# Reading the interface of a minibinder against ribosomal protein uL10

The target is large ribosomal subunit protein uL10 from Candidatus Berkelbacteria, possibly just one domain of it.

Target sequence: MLNRSDKEKLVKDLEQEISDAQAVVFSNFDQLLVTDLMCLRKKLHIPGISLRVIKSKLVQKALEKLNFKLDSEFVKKPMIVALTNNDDVSLVKELVNFAKDNENFAPVSALFENKIISQDEIKIIASLPSKDQLLAKLVGSIKAPVSNLIWSLKYNQVGLINILKQIKK

The site is largely helical, with nonpolar target residues such as I124, I125, L128, L134 and L135 among charged ones such as D88, E113 and K131. The binder is a helical miniprotein of 71 residues that meets this site with its first two helices.

Starting design: SPSEVVSLFRRLMRRFLRQLRKESGRSPAERALSALLYAEFAEHVFEKLAKKASPEAKEALRREFRAALAQ

Predicted starting complex, target first:
Amino acid sequence: MLNRSDKEKLVKDLEQEISDAQAVVFSNFDQLLVTDLMCLRKKLHIPGISLRVIKSKLVQKALEKLNFKLDSEFVKKPMIVALTNNDDVSLVKELVNFAKDNENFAPVSALFENKIISQDEIKIIASLPSKDQLLAKLVGSIKAPVSNLIWSLKYNQVGLINILKQIKK
Amino acid sequence: SPSEVVSLFRRLMRRFLRQLRKESGRSPAERALSALLYAEFAEHVFEKLAKKASPEAKEALRREFRAALAQ
């Protein structure tokens, strides 16, 4: 067990990491197998993501120093803190997907744009389409003209503008 | 509450716009495509938030959605 000095350093380091991150997701877990944790790390093999397994009370202390508060029910279980400087929606989606396959793991809160996000809001964010999904949907809704749109994006900006005007008609 | 729903909508739209600006070039064609993607994303966010919103929150959200499309 860490002594008080080591716990204070851990909290300070965590505070700095959370303050520097683009987004942070806090997840509870109960009796995850080592193989399950390794599977999560493989799925999150996206540059700029770090995972830390930390006692919930230490996470709560770090958040309190940043003027944020976790619900007390989430402090009762061990916590995985996932931090990213890049694509925060992908992080949320992967963690929610992992929870679907692992009932002992649940994202419970997140920090986006310096505001706490509830568990229900995490589910909403996880359900939102990515940029690439939206682009694919656009292509699928407008067949031949969108094929010309893709070509125009790569080769002719004027052609793209004319195609977009036709779509808006 | 209406203010919380609108706040989340604005934050998600601001984040997505930041992503579009980072990943897209500045040509008129690329800006036009970004505007279409922004509008499509706004529609999805509106639908997801409105589904669970009270009538008052839904109306406030609809005003924000219209404002986002008007740019």
């Amino acid at each position: 067990m860490l002594n008080r000095s080591d716990k204070e350093k851990l909290v300070k380091d965590l505070e700095q990491e959370i303050s520097d991150a683009q987004a942070v997701v806090f997840s509870n877990f109960d009796q995850l197998l080592v193989t399950d944790l390794m599977c999560l790390r493989k799925k999150l093999h996206i540059p700029g993501i770090s995972l830390r397994v930390i006692k919930s009370k230490l996470v709560q202390k770090a958040l309190e120093k940043l003027n944020f508060k976790l619900d007390s029910e989430f402090v009762k279980k061990p916590m995985i803190v996932a931090l990213t400087n890049n694509d925060d929606v992908s992080l949320v989606k992967e963690l929610v997907n992992f929870a679907k396959d692992n009932e002992n793991f649940a994202p419970v809160s997140a920090l986006f744009e310096n505001k706490i996000i509830s568990q229900d809001e995490i589910k909403i964010i996880a359900s939102l389409p990515s940029k690439d999904q939206l682009l694919a949907k656009l292509v699928g809704s407008i067949k031949a003209p969108v094929s010309n749109l893709i070509w125009s994006l790569k080769y002719n900006q004027v052609g793209l503008i004319n195609i977009l005007k036709q779509i808006k008609k | 509450s209406p203010s919380e729903v609108v706040s989340l909508f604005r934050r998600l739209m601001r984040r997505f716009l930041r992503q579009l600006r980072k990943e897209s070039g500045r040509s008129p064609a690329e800006r036009a495509l970004s505007a279409l993607l922004y509008a499509e994303f706004a529609e999805h966010v509106f639908e997801k938030l409105a589904k669970k919103a009270s009538p008052e929150a839904k109306e406030a959200l609809r005003r924000e959605f219209r404002a986002a499309l008007a740019q």

Every structure and outcome here is a computed prediction, and none rests on a binding measurement. Each mutant is made from the current lead, initially the starting design, and compared with it. Residues belong to the binder unless marked as the target's.

## 1. L8Y and E30Y

Problem: L8 in helix 1 rests against target E121, while E30 in helix 2 has no steady partner. Is predicted binding worse or better with L8Y and E30Y?

Solution: Far worse, so the starting design remains the lead. The mutant cannot be placed reliably on the target, leaving no contacts to show which tyrosine is responsible.

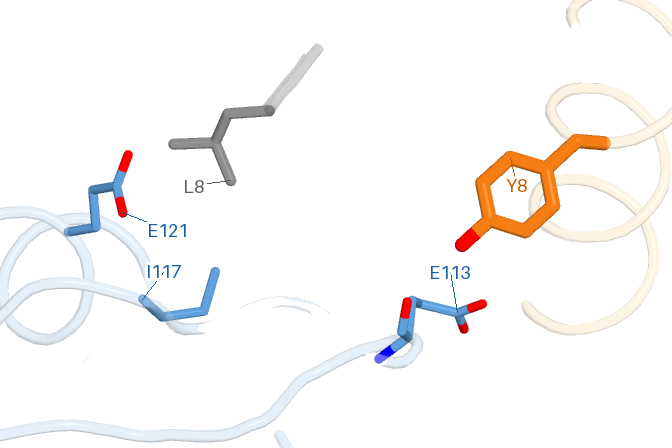
L8Y is overlaid on the earlier pose near target E113, I117 and E121, with the old side chain gray, the new one orange and target residues blue. Only one of the repeated predictions is pictured each time, with dashes for its possible hydrogen bonds; the discussion ignores those that don't recur across predictions.

## 2. A29P, E30S and Y38S

Problem: In helix 2, A29 touches target Q157 and L160, while E30 and Y38 make no lasting contact. Suppose we swap in A29P, E30S and Y38S. Should we expect an upgrade for binding?

Solution: No, a downgrade, and the lead stays. None of the new residues engages the target, the binder shifts, and E23 comes near the similarly charged target D87. Proline may disturb the start of helix 2, though its effect is not isolated.

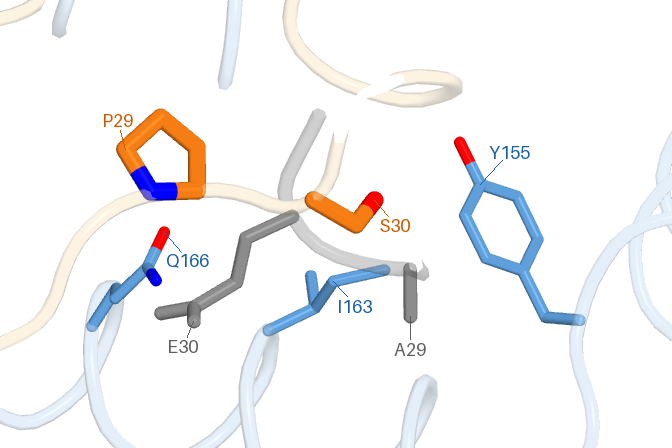
A29P and E30S appear with target Y155, I163 and Q166, the old binder overlaid on the new pose.

## 3. R15I and K48W

Problem: R15 in helix 1 forms salt bridges with target D87 and D88 and touches target V89. K48 in helix 2 grazes target I124, S127 and L128. Relative to the current lead, is the R15I, K48W mutant modelled as tighter or looser?

Solution: Much looser, and it is dropped. No dependable binding arrangement emerges. Isoleucine cannot pair with acidic side chains, a plausible cause, although the bulky tryptophan may contribute.

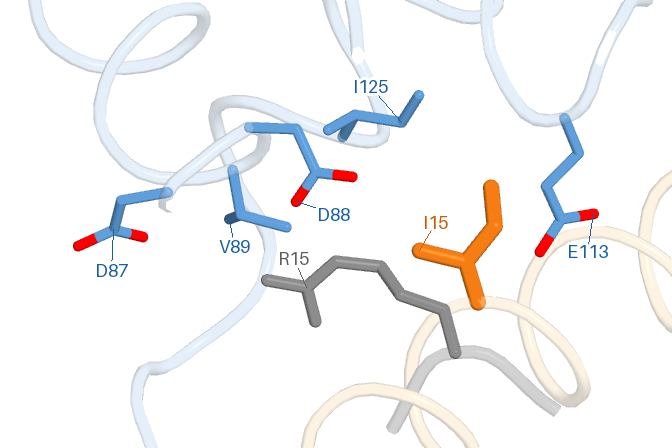
R15I is shown with target D87, D88, V89 and E113.

## 4. L20E, L37Q and L49M

Problem: L20 in helix 1 leans on target K131. In helix 2, L37 meets target K131, L134 and L135, and L49 meets target I124. Do L20E, L37Q and L49M make a better predicted binder?

Solution: No, a far worse one, so the lead holds. The mutant finds no convincing pose. Two interface leucines become polar, which probably makes their burial costly.

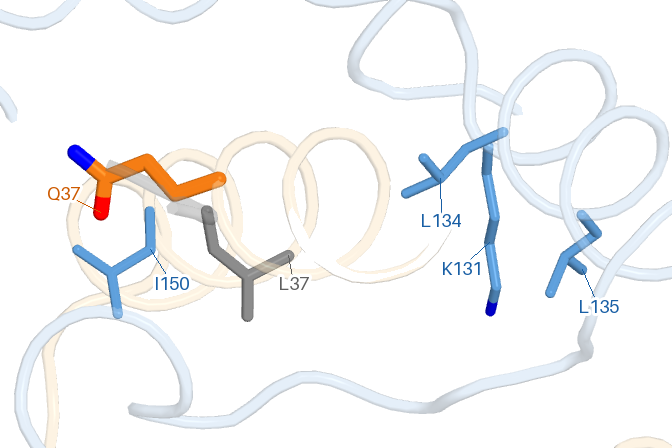
L37Q is shown with target K131, L134 and L135.

## 5. P28W and L49F

Problem: P28, early in helix 2, has no steady contact, and L49 touches target I124. Can you assess whether P28W and L49F give a better or a worse binder in the model?

Solution: A much worse binder, and neither mutation is kept. Its placement is uncertain, so contacts cannot explain the loss. Either large ring might be hard to accommodate.

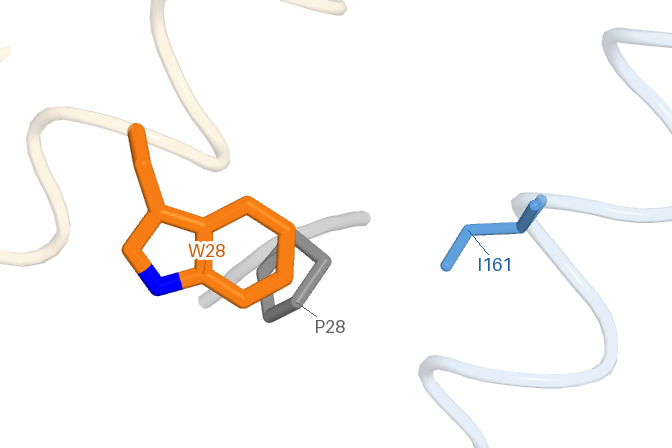
P28W is overlaid on the earlier pose beside target I161.

## 6. R18G, P28Y and L37Y

Problem: R18 in helix 1 pairs with target E113, P28 lacks a partner, and L37 sits against target K131, L134 and L135. If the current lead acquires R18G, P28Y and L37Y, which way does predicted binding move?

Solution: Sharply downward, most likely, and the lead is unchanged. No trustworthy complex forms in the model. Glycine removes a charge and tends to loosen helices, while tyrosine may crowd the space that L37 fills.

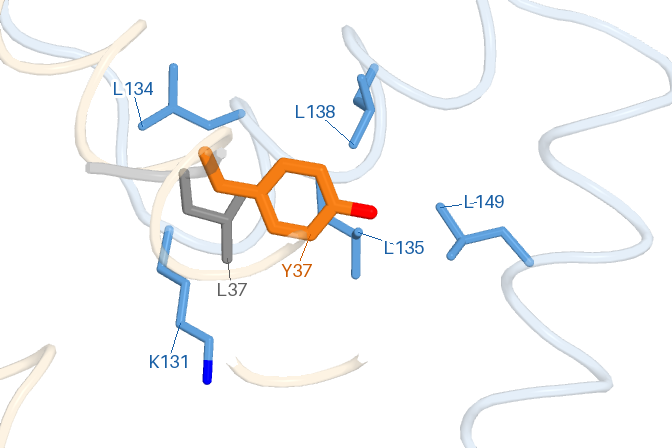
L37Y is overlaid on the earlier pose near target K131, L134, L135 and L138.

## 7. L20V and A29P

Problem: L20 contacts target K131, and A29 contacts target Q157 and L160. Is computed binding worse or better with L20V and A29P?

Solution: Far worse, and both are discarded. The binder has no reliable pose. Mutant 2 carries A29P with a smaller loss, hinting that the shorter, less helix-friendly valine adds harm, although the accompanying mutations differ.

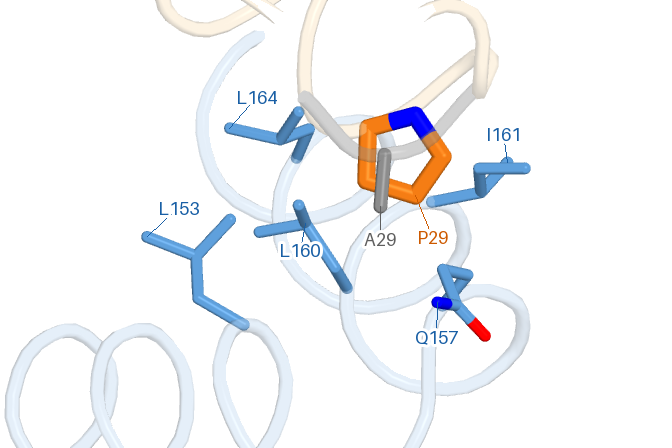
A29P is overlaid on the earlier pose near target Q157, L160 and L164.

## 8. E23Q, E30I and L36E

Problem: E23 in helix 1 forms a salt bridge with target K131. In helix 2, E30 has no regular partner and L36 touches target L164. Would swapping in E23Q, E30I and L36E be a predicted upgrade?

Solution: No, a large downgrade, so the lead stands. The model cannot settle on a placement. Neutralizing a salt bridge and putting a charge against leucine could both hurt.

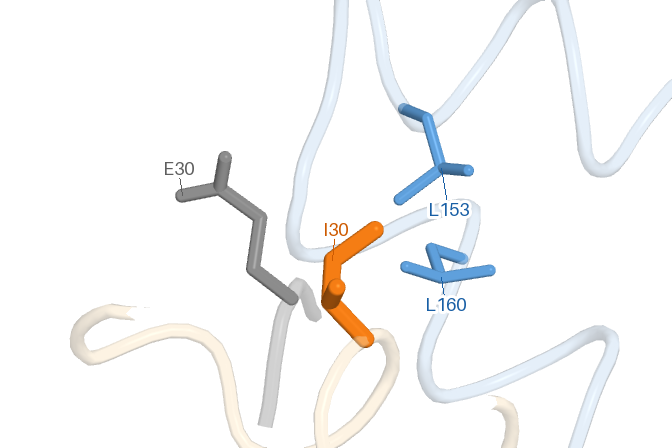
E30I is overlaid on the earlier pose near target L153 and L160.

## 9. R11F, S24A and K48R

Problem: R11 in helix 1 lies against target E113 and K115, close to the lysine's positive charge. Loop residue S24 brushes target K131, and K48 only skims target I124, S127 and L128. Is the R11F, S24A, K48R mutant expected to bind more tightly or more loosely than the current lead?

Solution: More tightly, and it becomes the current lead. F11 nestles against target F112 and K115, while A24 makes no steady contact. R48 hydrogen-bonds to target S127, including its backbone, and touches target L128. R15 trades its salt bridge with target D87 for one with target E113. Aromatic packing, relief of repulsion and the new hydrogen bonds may all help, but their shares cannot be separated.

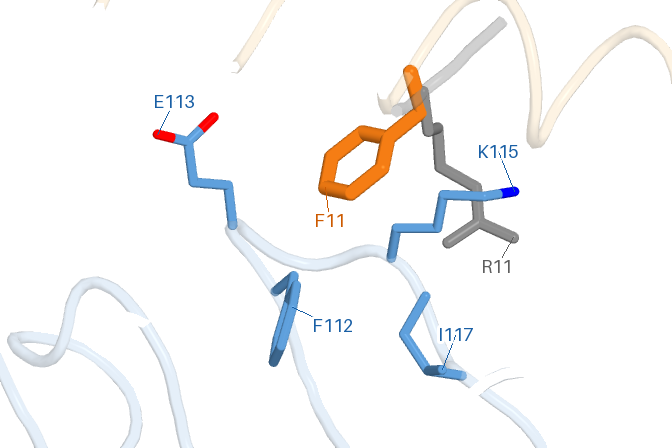
R11F is shown with target F112, E113, K115 and I117.

## 10. F11Y and R48V

Problem: F11 now touches target F112 and K115, and R48 engages target S127 and L128. Do F11Y and R48V make this a better binder in the prediction?

Solution: No, a worse one, and mutant 9 remains the lead. Y11 still meets target F112 and gains a hydrogen bond to target D88. V48 touches target I124 but cannot replace arginine's hydrogen bonds, a loss that may outweigh anything tyrosine adds.

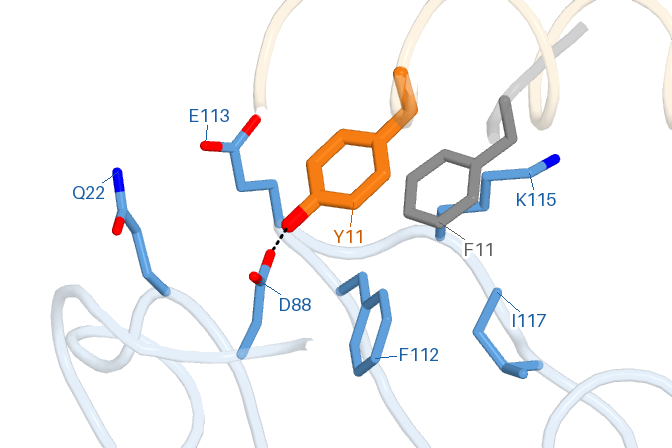
F11Y is shown with target D88, F112, E113 and K115.

## 11. F16L and V45I

Problem: F16 in helix 1 lies against target K131 and L134, and V45 in helix 2 against target L128. Would you judge the modelled binder better or worse with F16L and V45I?

Solution: Far worse, so neither is carried forward. I45 keeps its partner, but L16 loses steady contact. The binder shifts, and L20 and F41 part from target K131 and L128, respectively. Leucine probably lacks the reach and broad face of the ring.

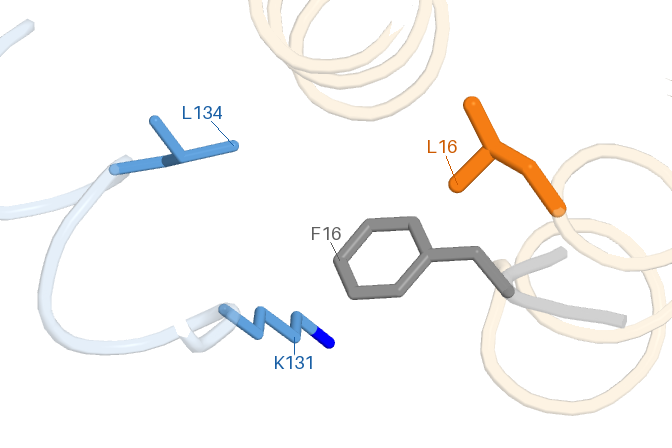
F16L is shown with target K131 and L134.

## 12. F11M, F16H and H44R

Problem: F11 meets target F112 and K115, F16 meets target K131 and L134, and H44 in helix 2 meets target P129. Imagine the current lead acquires F11M, F16H and H44R. Where does computed binding go?

Solution: Steeply downward, most likely, and the lead stays. In a shifted pose, M11 retains only target F112, and H16 scarcely reaches target L134. R44 keeps its contact but approaches the positive target K137. Reduced packing and charge repulsion are both plausible causes.

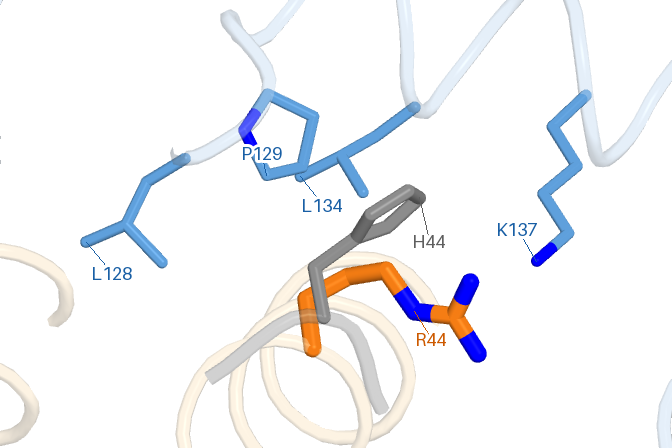
H44R is shown with target L128, P129, L134 and K137.

## 13. F16K and L37N

Problem: F16 and L37 both touch target K131 and L134, and L37 also reaches target L135. Is predicted binding worse or better with F16K and L37N?

Solution: Far worse, and the mutant is set aside. No credible pose remains. As mutant 4 also suggests, this nonpolar patch seems poorly suited to polar side chains, and lysine may also repel target K131.

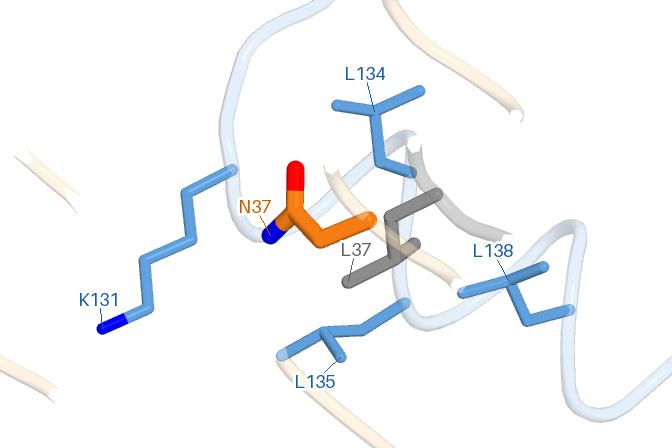
L37N is shown with target K131, L134, L135 and L138.

## 14. L8F and Q19E

Problem: In helix 1 of the current lead, L8 contacts target K115 and E121, while Q19 grazes target K131. Suppose we introduce L8F and Q19E. Is that an upgrade for modelled binding?

Solution: Yes, an upgrade, and this mutant takes the lead. The pose shifts, and F8 keeps both contacts while adding target I117, I124 and I125. E19 still only grazes target K131. The larger ring covering three isoleucines is the likelier explanation, though neither mutation is tested alone.

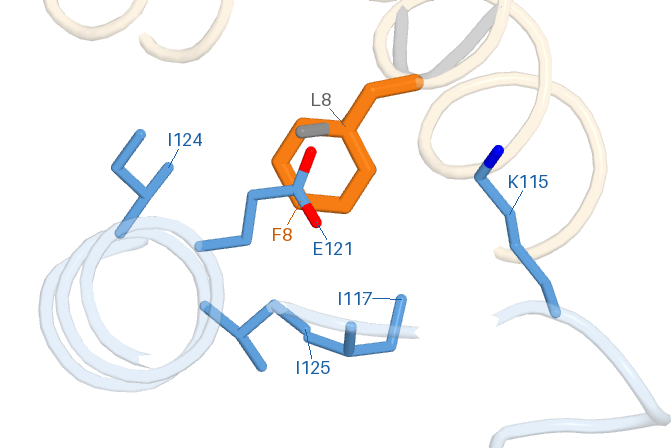
L8F appears with target K115, I117, E121, I124 and I125, the old binder overlaid on the new pose.

## 15. L12F and L33H

Problem: L12 in helix 1 sits against target I125 and L128, and L33 in helix 2 against target L135. Compared with the current lead, is the L12F, L33H mutant predicted to be tighter or looser?

Solution: Much looser, so mutant 14 keeps the lead. F12 exchanges target L128 for target F112, and H33 touches target L135 and L138. The binder moves, separating R48 from target L128 and L49 from target I124. The ring may displace helix 2, and polar histidine may suit the leucines poorly.

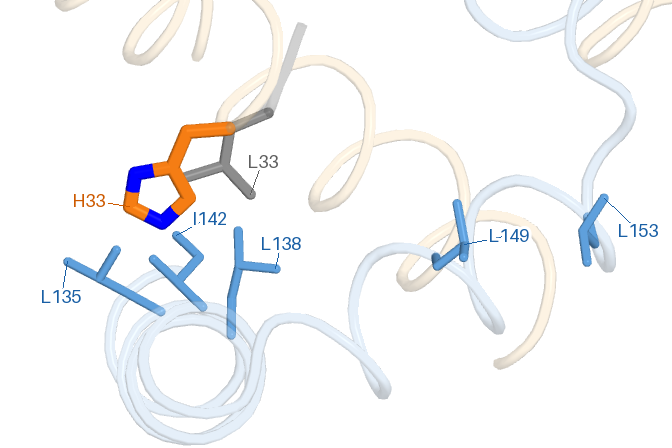
L33H is shown with target L135, L138 and I142.

## 16. F11W, E40Y and L69Y

Problem: F11 now contacts target F112, K115 and I117. E40 in helix 2 just brushes target L134, and L69 in helix 3 has no steady contact. Do F11W, E40Y and L69Y make a better predicted binder?

Solution: No, a worse one, and the lead is retained. W11 adds target I125, Y40 meets target L138, and Y69 stays unengaged. However, L33 loses target L135 and R48 loses target L128. The extra bulk may gain local contacts at the expense of the wider fit.

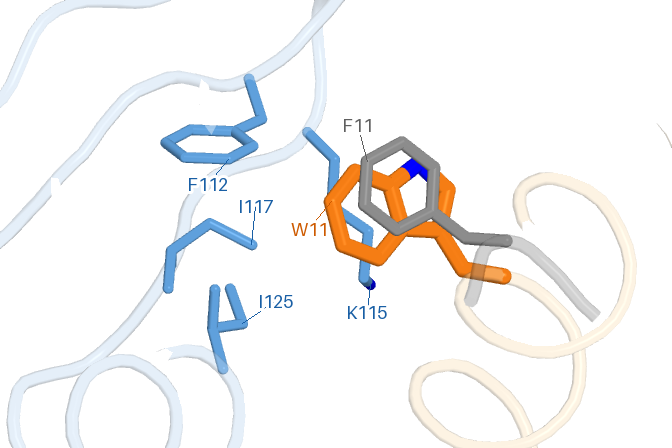
F11W is shown with target F112, K115, I117 and I125.

## What this target wants

The best design is mutant 14, which carries L8F, R11F, Q19E, S24A and K48R. It is predicted to bind far better than the starting design, with a confidently modelled interface.

Final design: SPSEVVSFFRFLMRRFLRELRKEAGRSPAERALSALLYAEFAEHVFERLAKKASPEAKEALRREFRAALAQ

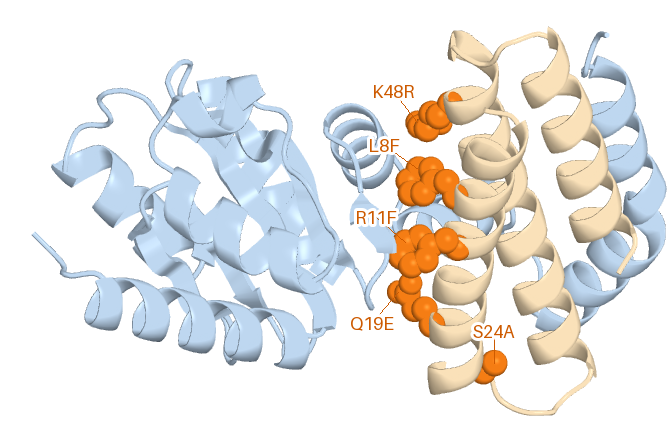
The final complex shows the target in pale blue and the binder in pale orange, with side chains that differ from the start as orange spheres.

The predictions favor a nonpolar face spanning two helices. On helix 1, phenylalanines at positions 8 and 11 cover the region around target F112, I117, I124 and I125. L12 fits against target I125 and L128, and F16 against target K131 and L134. On helix 2, L33, L36, L37, F41, V45 and L49 follow the target's nonpolar residues from I124 to L138.

Around that face, the predictions favor matched polar partners. R15 pairs with target D88 and E113, R18 with target E113, and E23 with target K131, which L20 also touches. S7 hydrogen-bonds to target K115, and R48 to target S127.

They disfavor losing the phenylalanine at 16, making positions 20, 33, 36 or 37 polar, removing salt bridges, placing proline at 29, and bringing positive charge near target K115 or K137. Added bulk is no general remedy, since mutants with tryptophan at 11 or phenylalanine at 12 or 49 fare worse. Because every mutant combines several mutations, each of these preferences remains an inference.